A binder for LptC, a periplasmic protein of the lipopolysaccharide export system, here from Fusobacterium, had to cover a surface where hydrophobic side chains lay among charged ones. Burying the former is generally favorable, whereas burying the latter strips away water and usually calls for a polar partner in return.

The target sequence was: MEKIKYFLLFLIINLITFGKSIDSIKDITFEVEEKLYMNNDTKKSEYVIKYIKPDFIRKEVLKPELNKGEIYIYSEGKKIVYLPLFDQISEENIVNGEDNTLESLNYIMKEKELKDGEMTLKNGITLKLEKLKKVSGYTLPESLTIYDGKIKVASLKIKNYRIDSNLNREELALHD

The starting design, a helical minibinder of 66 residues, was: MPFTAAEVIERLRELIRDQNLFQHAAIRLRGLRKMPDPPDADDEEREEIRRLKRELAAKYEELLRR

Here is the predicted structure of the unmutated complex.
Amino acid sequence: MEKIKYFLLFLIINLITFGKSIDSIKDITFEVEEKLYMNNDTKKSEYVIKYIKPDFIRKEVLKPELNKGEIYIYSEGKKIVYLPLFDQISEENIVNGEDNTLESLNYIMKEKELKDGEMTLKNGITLKLEKLKKVSGYTLPESLTIYDGKIKVASLKIKNYRIDSNLNREELALHD
Amino acid sequence: MPFTAAEVIERLRELIRDQNLFQHAAIRLRGLRKMPDPPDADDEEREEIRRLKRELAAKYEELLRR
Repeated sequence: MEKIKYFLLFLIINLITFGKSIDSIKDITFEVEEKLYMNNDTKKSEYVIKYIKPDFIRKEVLKPELNKGEIYIYSEGKKIVYLPLFDQISEENIVNGEDNTLESLNYIMKEKELKDGEMTLKNGITLKLEKLKKVSGYTLPESLTIYDGKIKVASLKIKNYRIDSNLNREELALHD
Repeated sequence: MPFTAAEVIERLRELIRDQNLFQHAAIRLRGLRKMPDPPDADDEEREEIRRLKRELAAKYEELLRR
């Protein structure tokens, strides 16, 4: 009886200590509901993120209607943007600090494990992980708030995770 | 062009009214400047689009100066 108790405790301890490392995800898709805080107002948007390790991020805007269908691709230090209203595809180098939400999401994808509390990025941006969710053995954010210093700049709700679905960069790219 | 001339005019007016201009103003300004005329636009529509493009460009330029 005592030996079986220690065996069960050992199994429980190992189950608690084994989580999948987020940086082992090969690709991930999720939807974001974003509130962006400006002076005395907020701007809401919804978009789909597709990430492919190690550096490919594709954002497709679902809302608001005025921006629907805009596509932002970040890869290899460059961003490629499609603006459907202007019927234009443009490429330029990535500017650090330009999109705090995408920088924050990219940072999260390179972590091994997320813990409750705040994380500070190298550019002074702080992520407050409000709610975490287990998805396919990974602990991933369900909601988070982004701060620049003490100023709230964005809040995110994240849903509809799909992990390791064999995304293809070529199919997701924009071609001029 | 995925939009008709009428749709372009309405959406440009909506962008000008949008008080929450923000991220990517530089790339939006470049895209706006290169935007083709909708092929279905008549002379009045082309002139209105030109006017709206100038007004919206001024808004983007103001944001970039801040």

All structures and effects described here were predicted by computation and assessed at the interface, not measured. Each step changed the baseline, meaning the best design up to that point, and every change was made in the binder.

The first step was E14A+N20K+G31A+L32A. E14 in helix 1 had rested on the target's L66 and loop residue N20 on its M38, while in helix 2, L32 lay against the target's F86 and G31 grazed it. Computed binding went down sharply. K20 met the target's K43, A14 scarcely reached L66, and the binder's N-terminus left the target's D87, although A31 and A32 both touched F86. Placing lysine beside lysine may have been costly, but no change was tested alone.

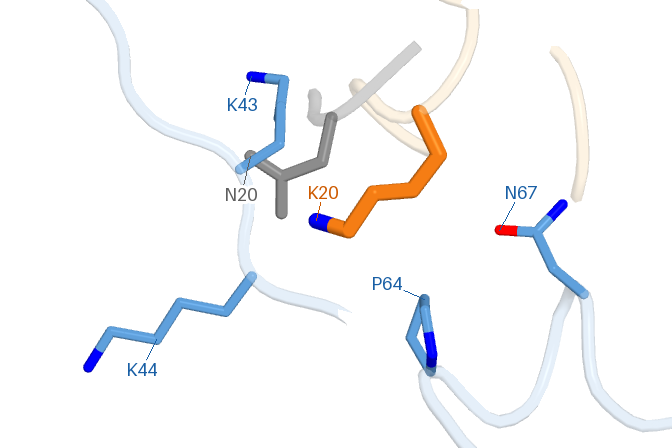
N20K near target K43, K44, P64 and N67, with the old binder laid onto the new pose, the old side chain gray, the new one orange and target residues blue. Only one of the repeated predictions is pictured each time, with dashes for its possible hydrogen bonds; the text goes by what most predictions agree on, which may be fewer bonds.

Step 2, F3Y+M35Y, put tyrosines at two loop positions. F3 had covered the target's P84 and L85, and M35 its F86. The pair was computed to be strongly unfavorable. The variant could not be placed reliably on LptC, leaving no contacts to explain the result.

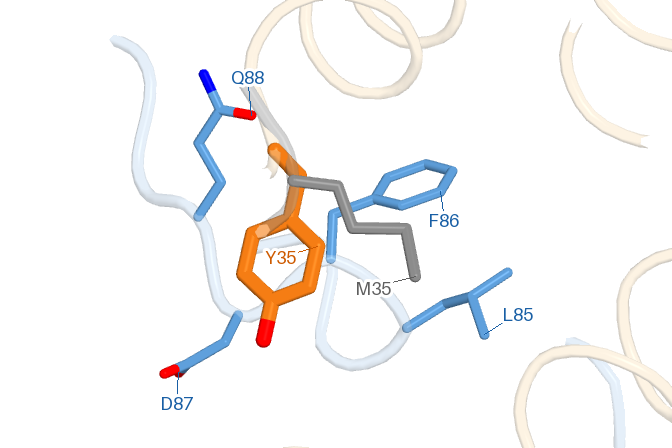
M35Y beside target L85, F86, D87 and Q88.

In step 3, N20V+R30M replaced the asparagine lying on the target's M38 and the helix 2 arginine that formed a salt bridge with its E92. Computed binding fell a long way. V20 sat on the target's P64 and L66, and M30 only brushed the strand bearing E92. Methionine cannot replace a charge pair, which probably mattered, though the altered loop contacts may also have contributed.

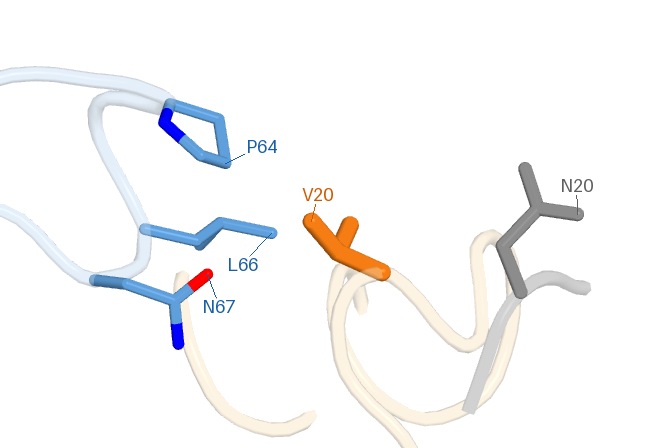
N20V near target P64, L66 and N67, with the old binder laid onto the new pose.

Step 4 combined F3Y+Q23S, altering the ring on the target's P84 and L85 and a loop glutamine that skimmed its L36, E98 and D99. Computed binding stayed about level, and the starting design remained the baseline. Y3 kept the phenylalanine's contacts, S23 made no lasting ones, and the binder's H24 lost hold of E98. The added hydroxyl seemed tolerable, casting suspicion on M35Y in step 2.

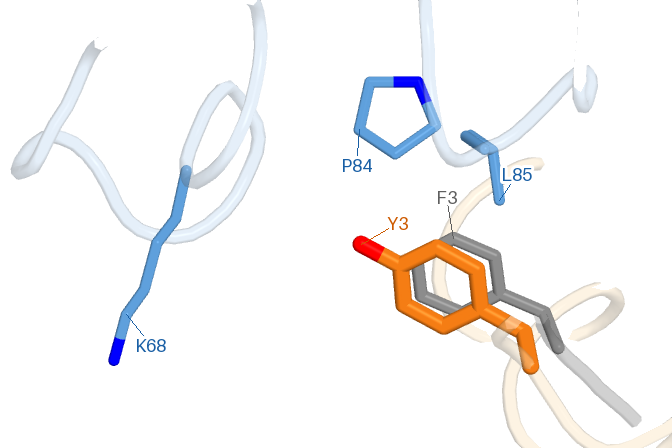
F3Y beside target K68, P84 and L85.

Step 5 was V8W+H24Y+M35Y+P36T. The loop histidine had lain against the target's Y72 and hydrogen-bonded to its K79 and E98, while V8 grazed the target's L85, and M35 and P36 touched its F86 and D87. This set was computed to be highly unfavorable. No dependable complex emerged, so the cause stayed open, although M35Y was again involved.

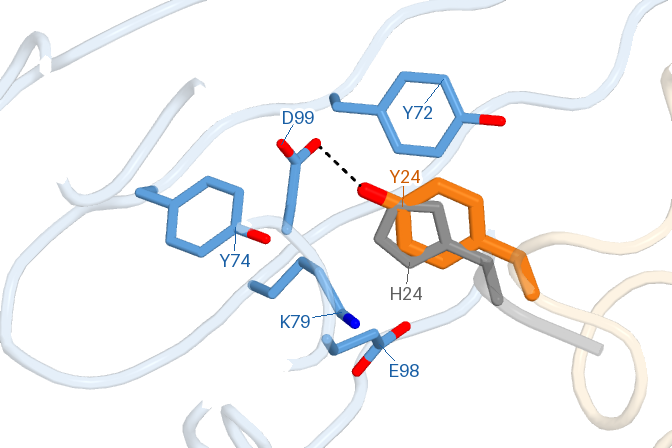
H24Y among target Y72, Y74, K79, E98 and D99.

In step 6, L15A+L21W shortened a helix 1 leucine that touched the target's L66 and F86, and enlarged a loop leucine that had no regular partner. Computed binding went up, and both changes entered the baseline. A15 still reached L66, while W21 lay against the target's M38 and K43. A broad indole ring suits methionine and the hydrocarbon stem of lysine, so this added surface plausibly helped, but its effect could not be separated from that of L15A.

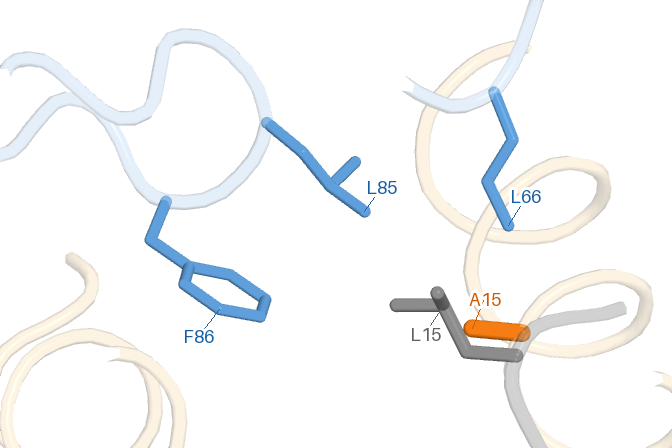
L15A facing target L66, L85 and F86.

Step 7, R30F+L32F, placed aromatic rings in helix 2, where R30 had paired with the target's E92 and L32 had touched its F86. The result was a steep drop in computed binding. With no trustworthy placement of the binder, a lost salt bridge and crowding near F86 were only possible explanations.

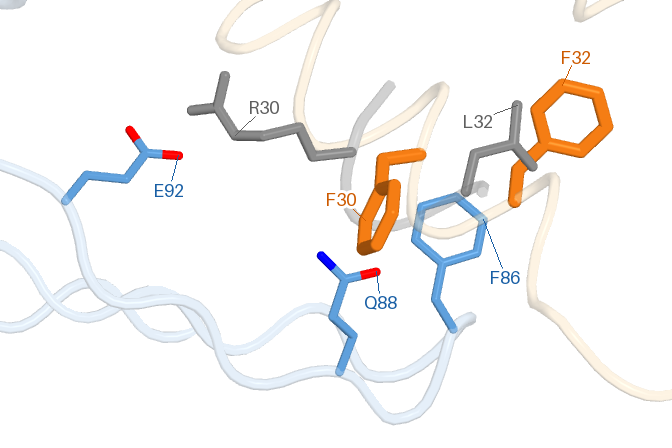
L32F and R30F near target F86, Q88 and E92.

Step 8 introduced M1G+F3Y+G31S+L32A. M1 had touched the target's D87 and F3 its P84 and L85, while L32 and, faintly, G31 met its F86. Computed binding was essentially unchanged, so the baseline stood. G1 made a backbone hydrogen bond to D87, Y3 and A32 kept their predecessors' partners, and S31 settled against the target's F86 and Q88. The long side chains at binder positions 1 and 32 appeared dispensable, at least in this combination.

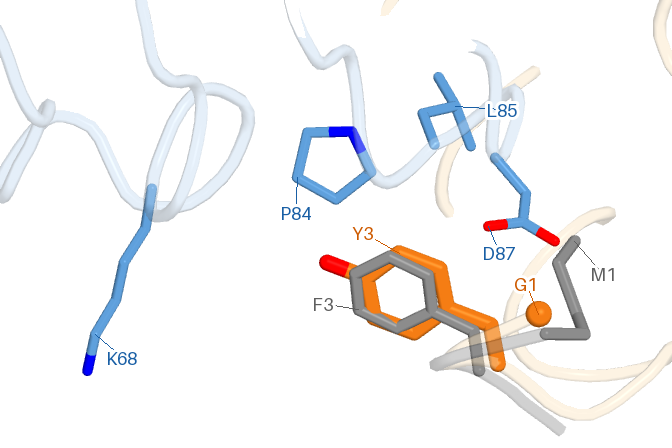
F3Y and M1G beside target K68, P84, L85 and D87.

In step 9, G31S+M35D altered two neighbors of the target's F86: the glycine that grazed it and the methionine that leaned on it. Together they were computed to be very unfavorable. Both new residues touched F86, but the binder's M1 and P2 came away from the target's D87. Since S31 had just been tolerated, aspartate was the likelier cause, as a carboxylate is poorly suited to a nonpolar ring flanked by another acid.

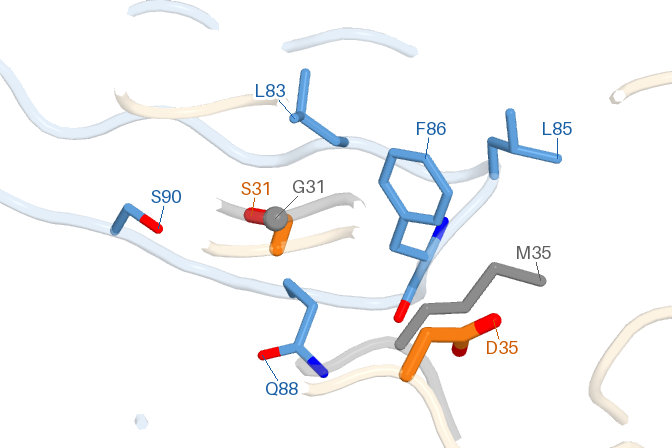
G31S and M35D near target L83, L85, F86, Q88 and S90.

Step 10, P2A+P36V, replaced two loop prolines. Both had touched the target's D87, and P2 also its P84. Computed binding went down. Neither replacement held a steady contact, suggesting that the rigid rings had helped keep one or both loops against LptC.

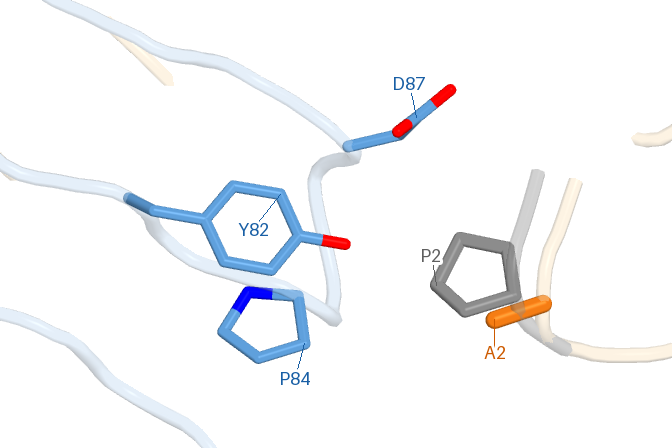
P2A near target Y82, P84 and D87.

Step 11 was F3L+E14I+W21E+K34H. F3 had met the target's P84 and L85, E14 its L66, and W21 its M38 and K43, while K34 in helix 2 made a backbone hydrogen bond to its Q88. Computed binding dropped heavily. The prediction gave no reliable bound arrangement, and the loss could not be traced to any one of these scattered changes.

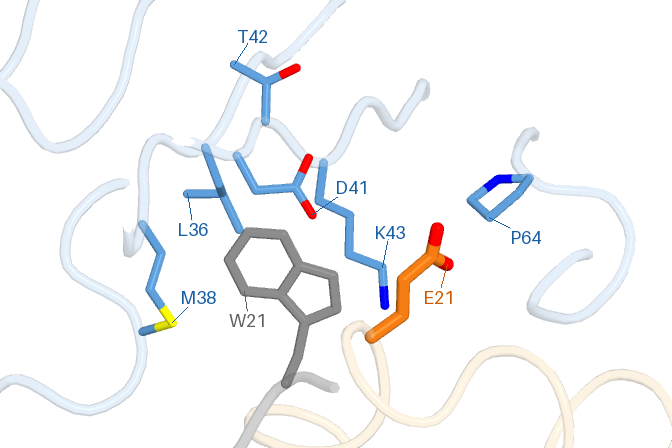
W21E near target L36, M38, D41, T42, K43 and P64, with the variant laid onto the earlier design's pose.

In step 12, L12I+A15G+R30E+M35F changed a leucine that skimmed the target's L85 and F86, along with the partners of its L66, E92 and F86. The combination was computed to be severely unfavorable. No convincing complex was available to inspect. On chemical grounds, E30 could have repelled E92, and glycine could have loosened helix 1.

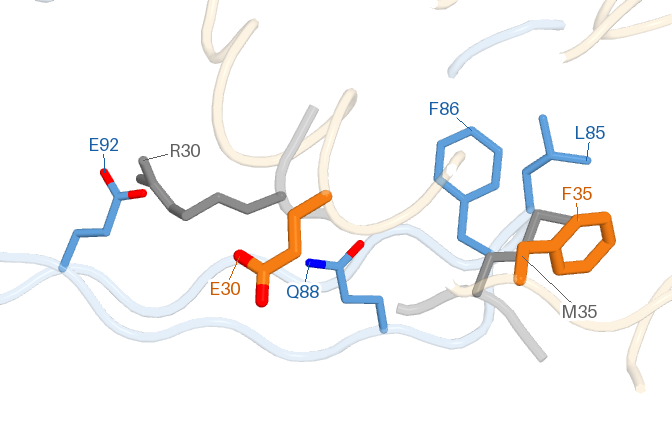
M35F and R30E beside target L85, F86, Q88 and E92.

Step 13 made the changes P2Q+R11P. P2 had lain on the target's P84 and D87. R11, in helix 1, had held the target's E65 by a salt bridge and a hydrogen bond to its backbone, while resting on its L66 and L85. Computed binding went far down. Q2 found no stable partner, and P11 retained only L85. Proline cannot supply arginine's polar bonds and tends to disrupt a helix, either of which could have hurt.

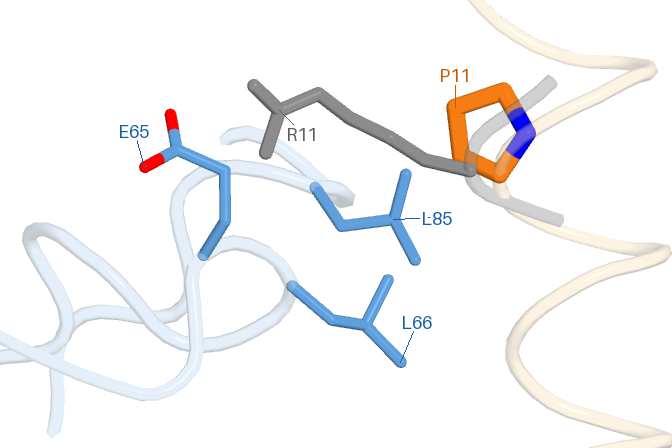
R11P facing target E65, L66 and L85.

Step 14, F3W+R11V+H24E+K34N, altered the ring on the target's P84 and L85, the arginine at its E65, the histidine at its Y72 and E98, and the lysine at its Q88. A large fall in computed binding followed. W3 hydrogen-bonded to the backbone of L85, but V11 lost E65 and N34 lost Q88. E24 gained a salt bridge to the target's K79 while sitting close to the like-charged E98. The new bonds apparently could not repay the repulsion and lost contacts.

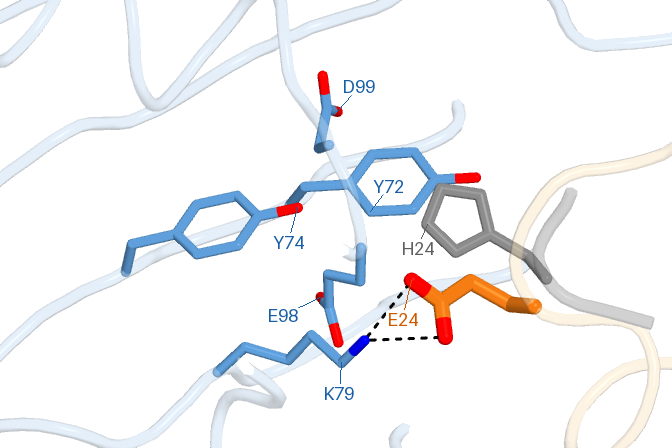
H24E among target Y72, Y74, K79, E98 and D99.

In step 15, A15Q+Q23F enlarged the alanine on the target's L66 and the glutamine at the fringe of its L36, E98 and D99. This was computed to be unfavorable. Q15 added the target's L85 and F23 covered its L36 and M38, but the binder's H24 parted from E98. That loss had been tolerated in step 4, so the contacts offered no clear explanation.

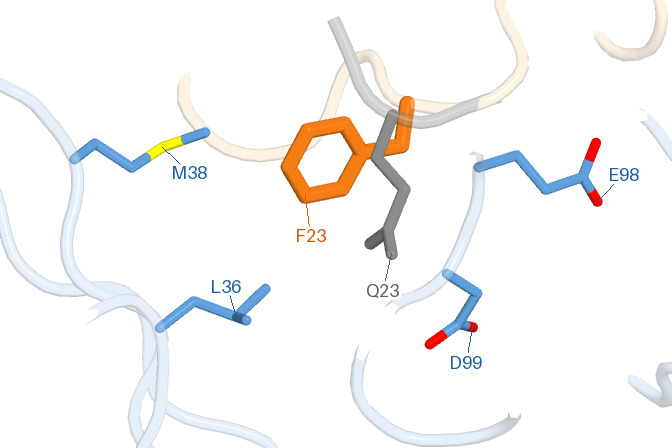
Q23F near target L36, M38, E98 and D99.

Step 16 was F3Y+H24F+G31A+E45Q. F3 had rested on the target's P84 and L85, H24 had touched its Y72 and hydrogen-bonded to its E98, and G31 had grazed its F86 and Q88. E45, in helix 3, had no steady contact. Computed binding rose, and all four changes joined the baseline. Y3 kept the same partners, F24 lay against the target's Y72, E98 and D99, A31 fitted against F86 and Q88, and Q45 stayed unengaged. Fuller packing at positions 24 and 31 was a plausible reason, though neither was isolated.

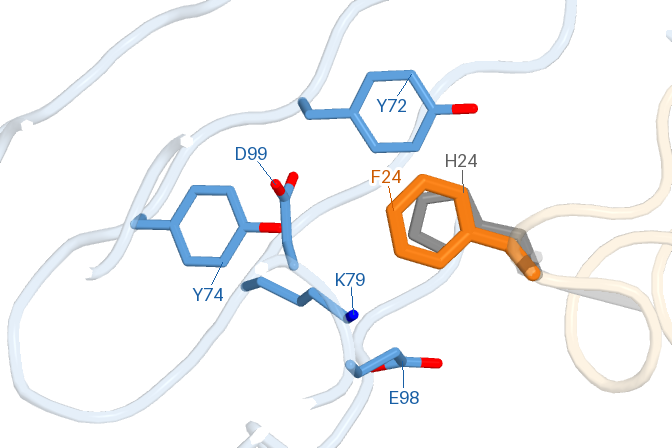
H24F among target Y72, Y74, K79, E98 and D99.

Step 17, A6K+D18E, changed helix 1, where A6 had no regular partner and D18 by now only brushed the target's K43. The pair was computed to be strongly unfavorable. K6 stayed off the target and E18 scarcely reached its L66, while the binder's F24, K34 and P36 lost packing on the target's E98, Q88 and D87. These distant losses suggested a shift of the binder, which the local contacts did not explain.

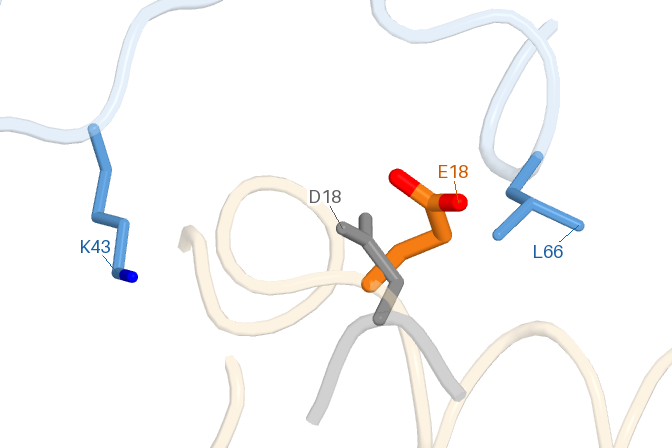
D18E near target K43 and L66.

The best design was therefore that of step 16, which carried F3Y+L15A+L21W+H24F+G31A+E45Q and had higher computed binding than the start. Its sequence was: MPYTAAEVIERLREAIRDQNWFQFAAIRLRALRKMPDPPDADDEQREEIRRLKRELAAKYEELLRR

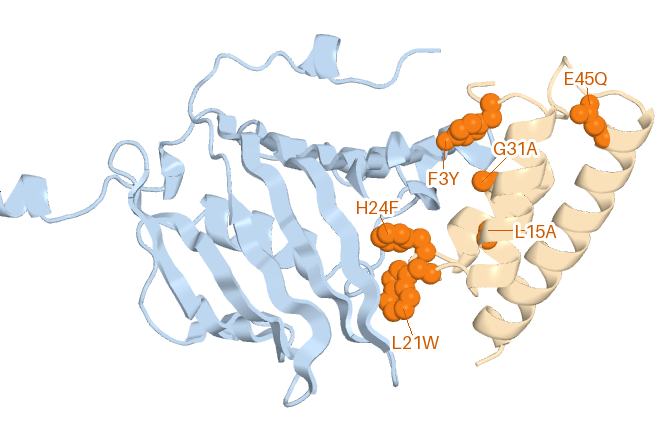
The final complex, with LptC pale blue, the binder pale orange and side chains that differ from the start as orange spheres.

The predictions favored a binder that paired LptC's acids with arginines: R11 with the target's E65, R28 with its E70 and R30 with its E92. Every variant that replaced R11 or R30 had much lower computed binding, though always alongside other changes, and R28 was never varied. Around these pairs, they favored phenylalanine or tyrosine at binder position 3 against the target's P84 and L85, phenylalanine at 24 against its Y72, and prolines at 2 and 36 beside its D87. The target's F86 and Q88 were well served by a small residue at 31, leucine or alanine at 32, lysine at 34 and methionine at 35. Alanine at 15 and tryptophan at 21 were favored as a pair, although W21 was not among the steady contacts of the final, confidently modelled interface.

The choices to avoid, as far as combined changes could show, were an acid or aromatic ring at binder position 35, an acid at 24 next to the target's E98, and any exchange of a salt-bridging arginine for a nonpolar or acidic residue.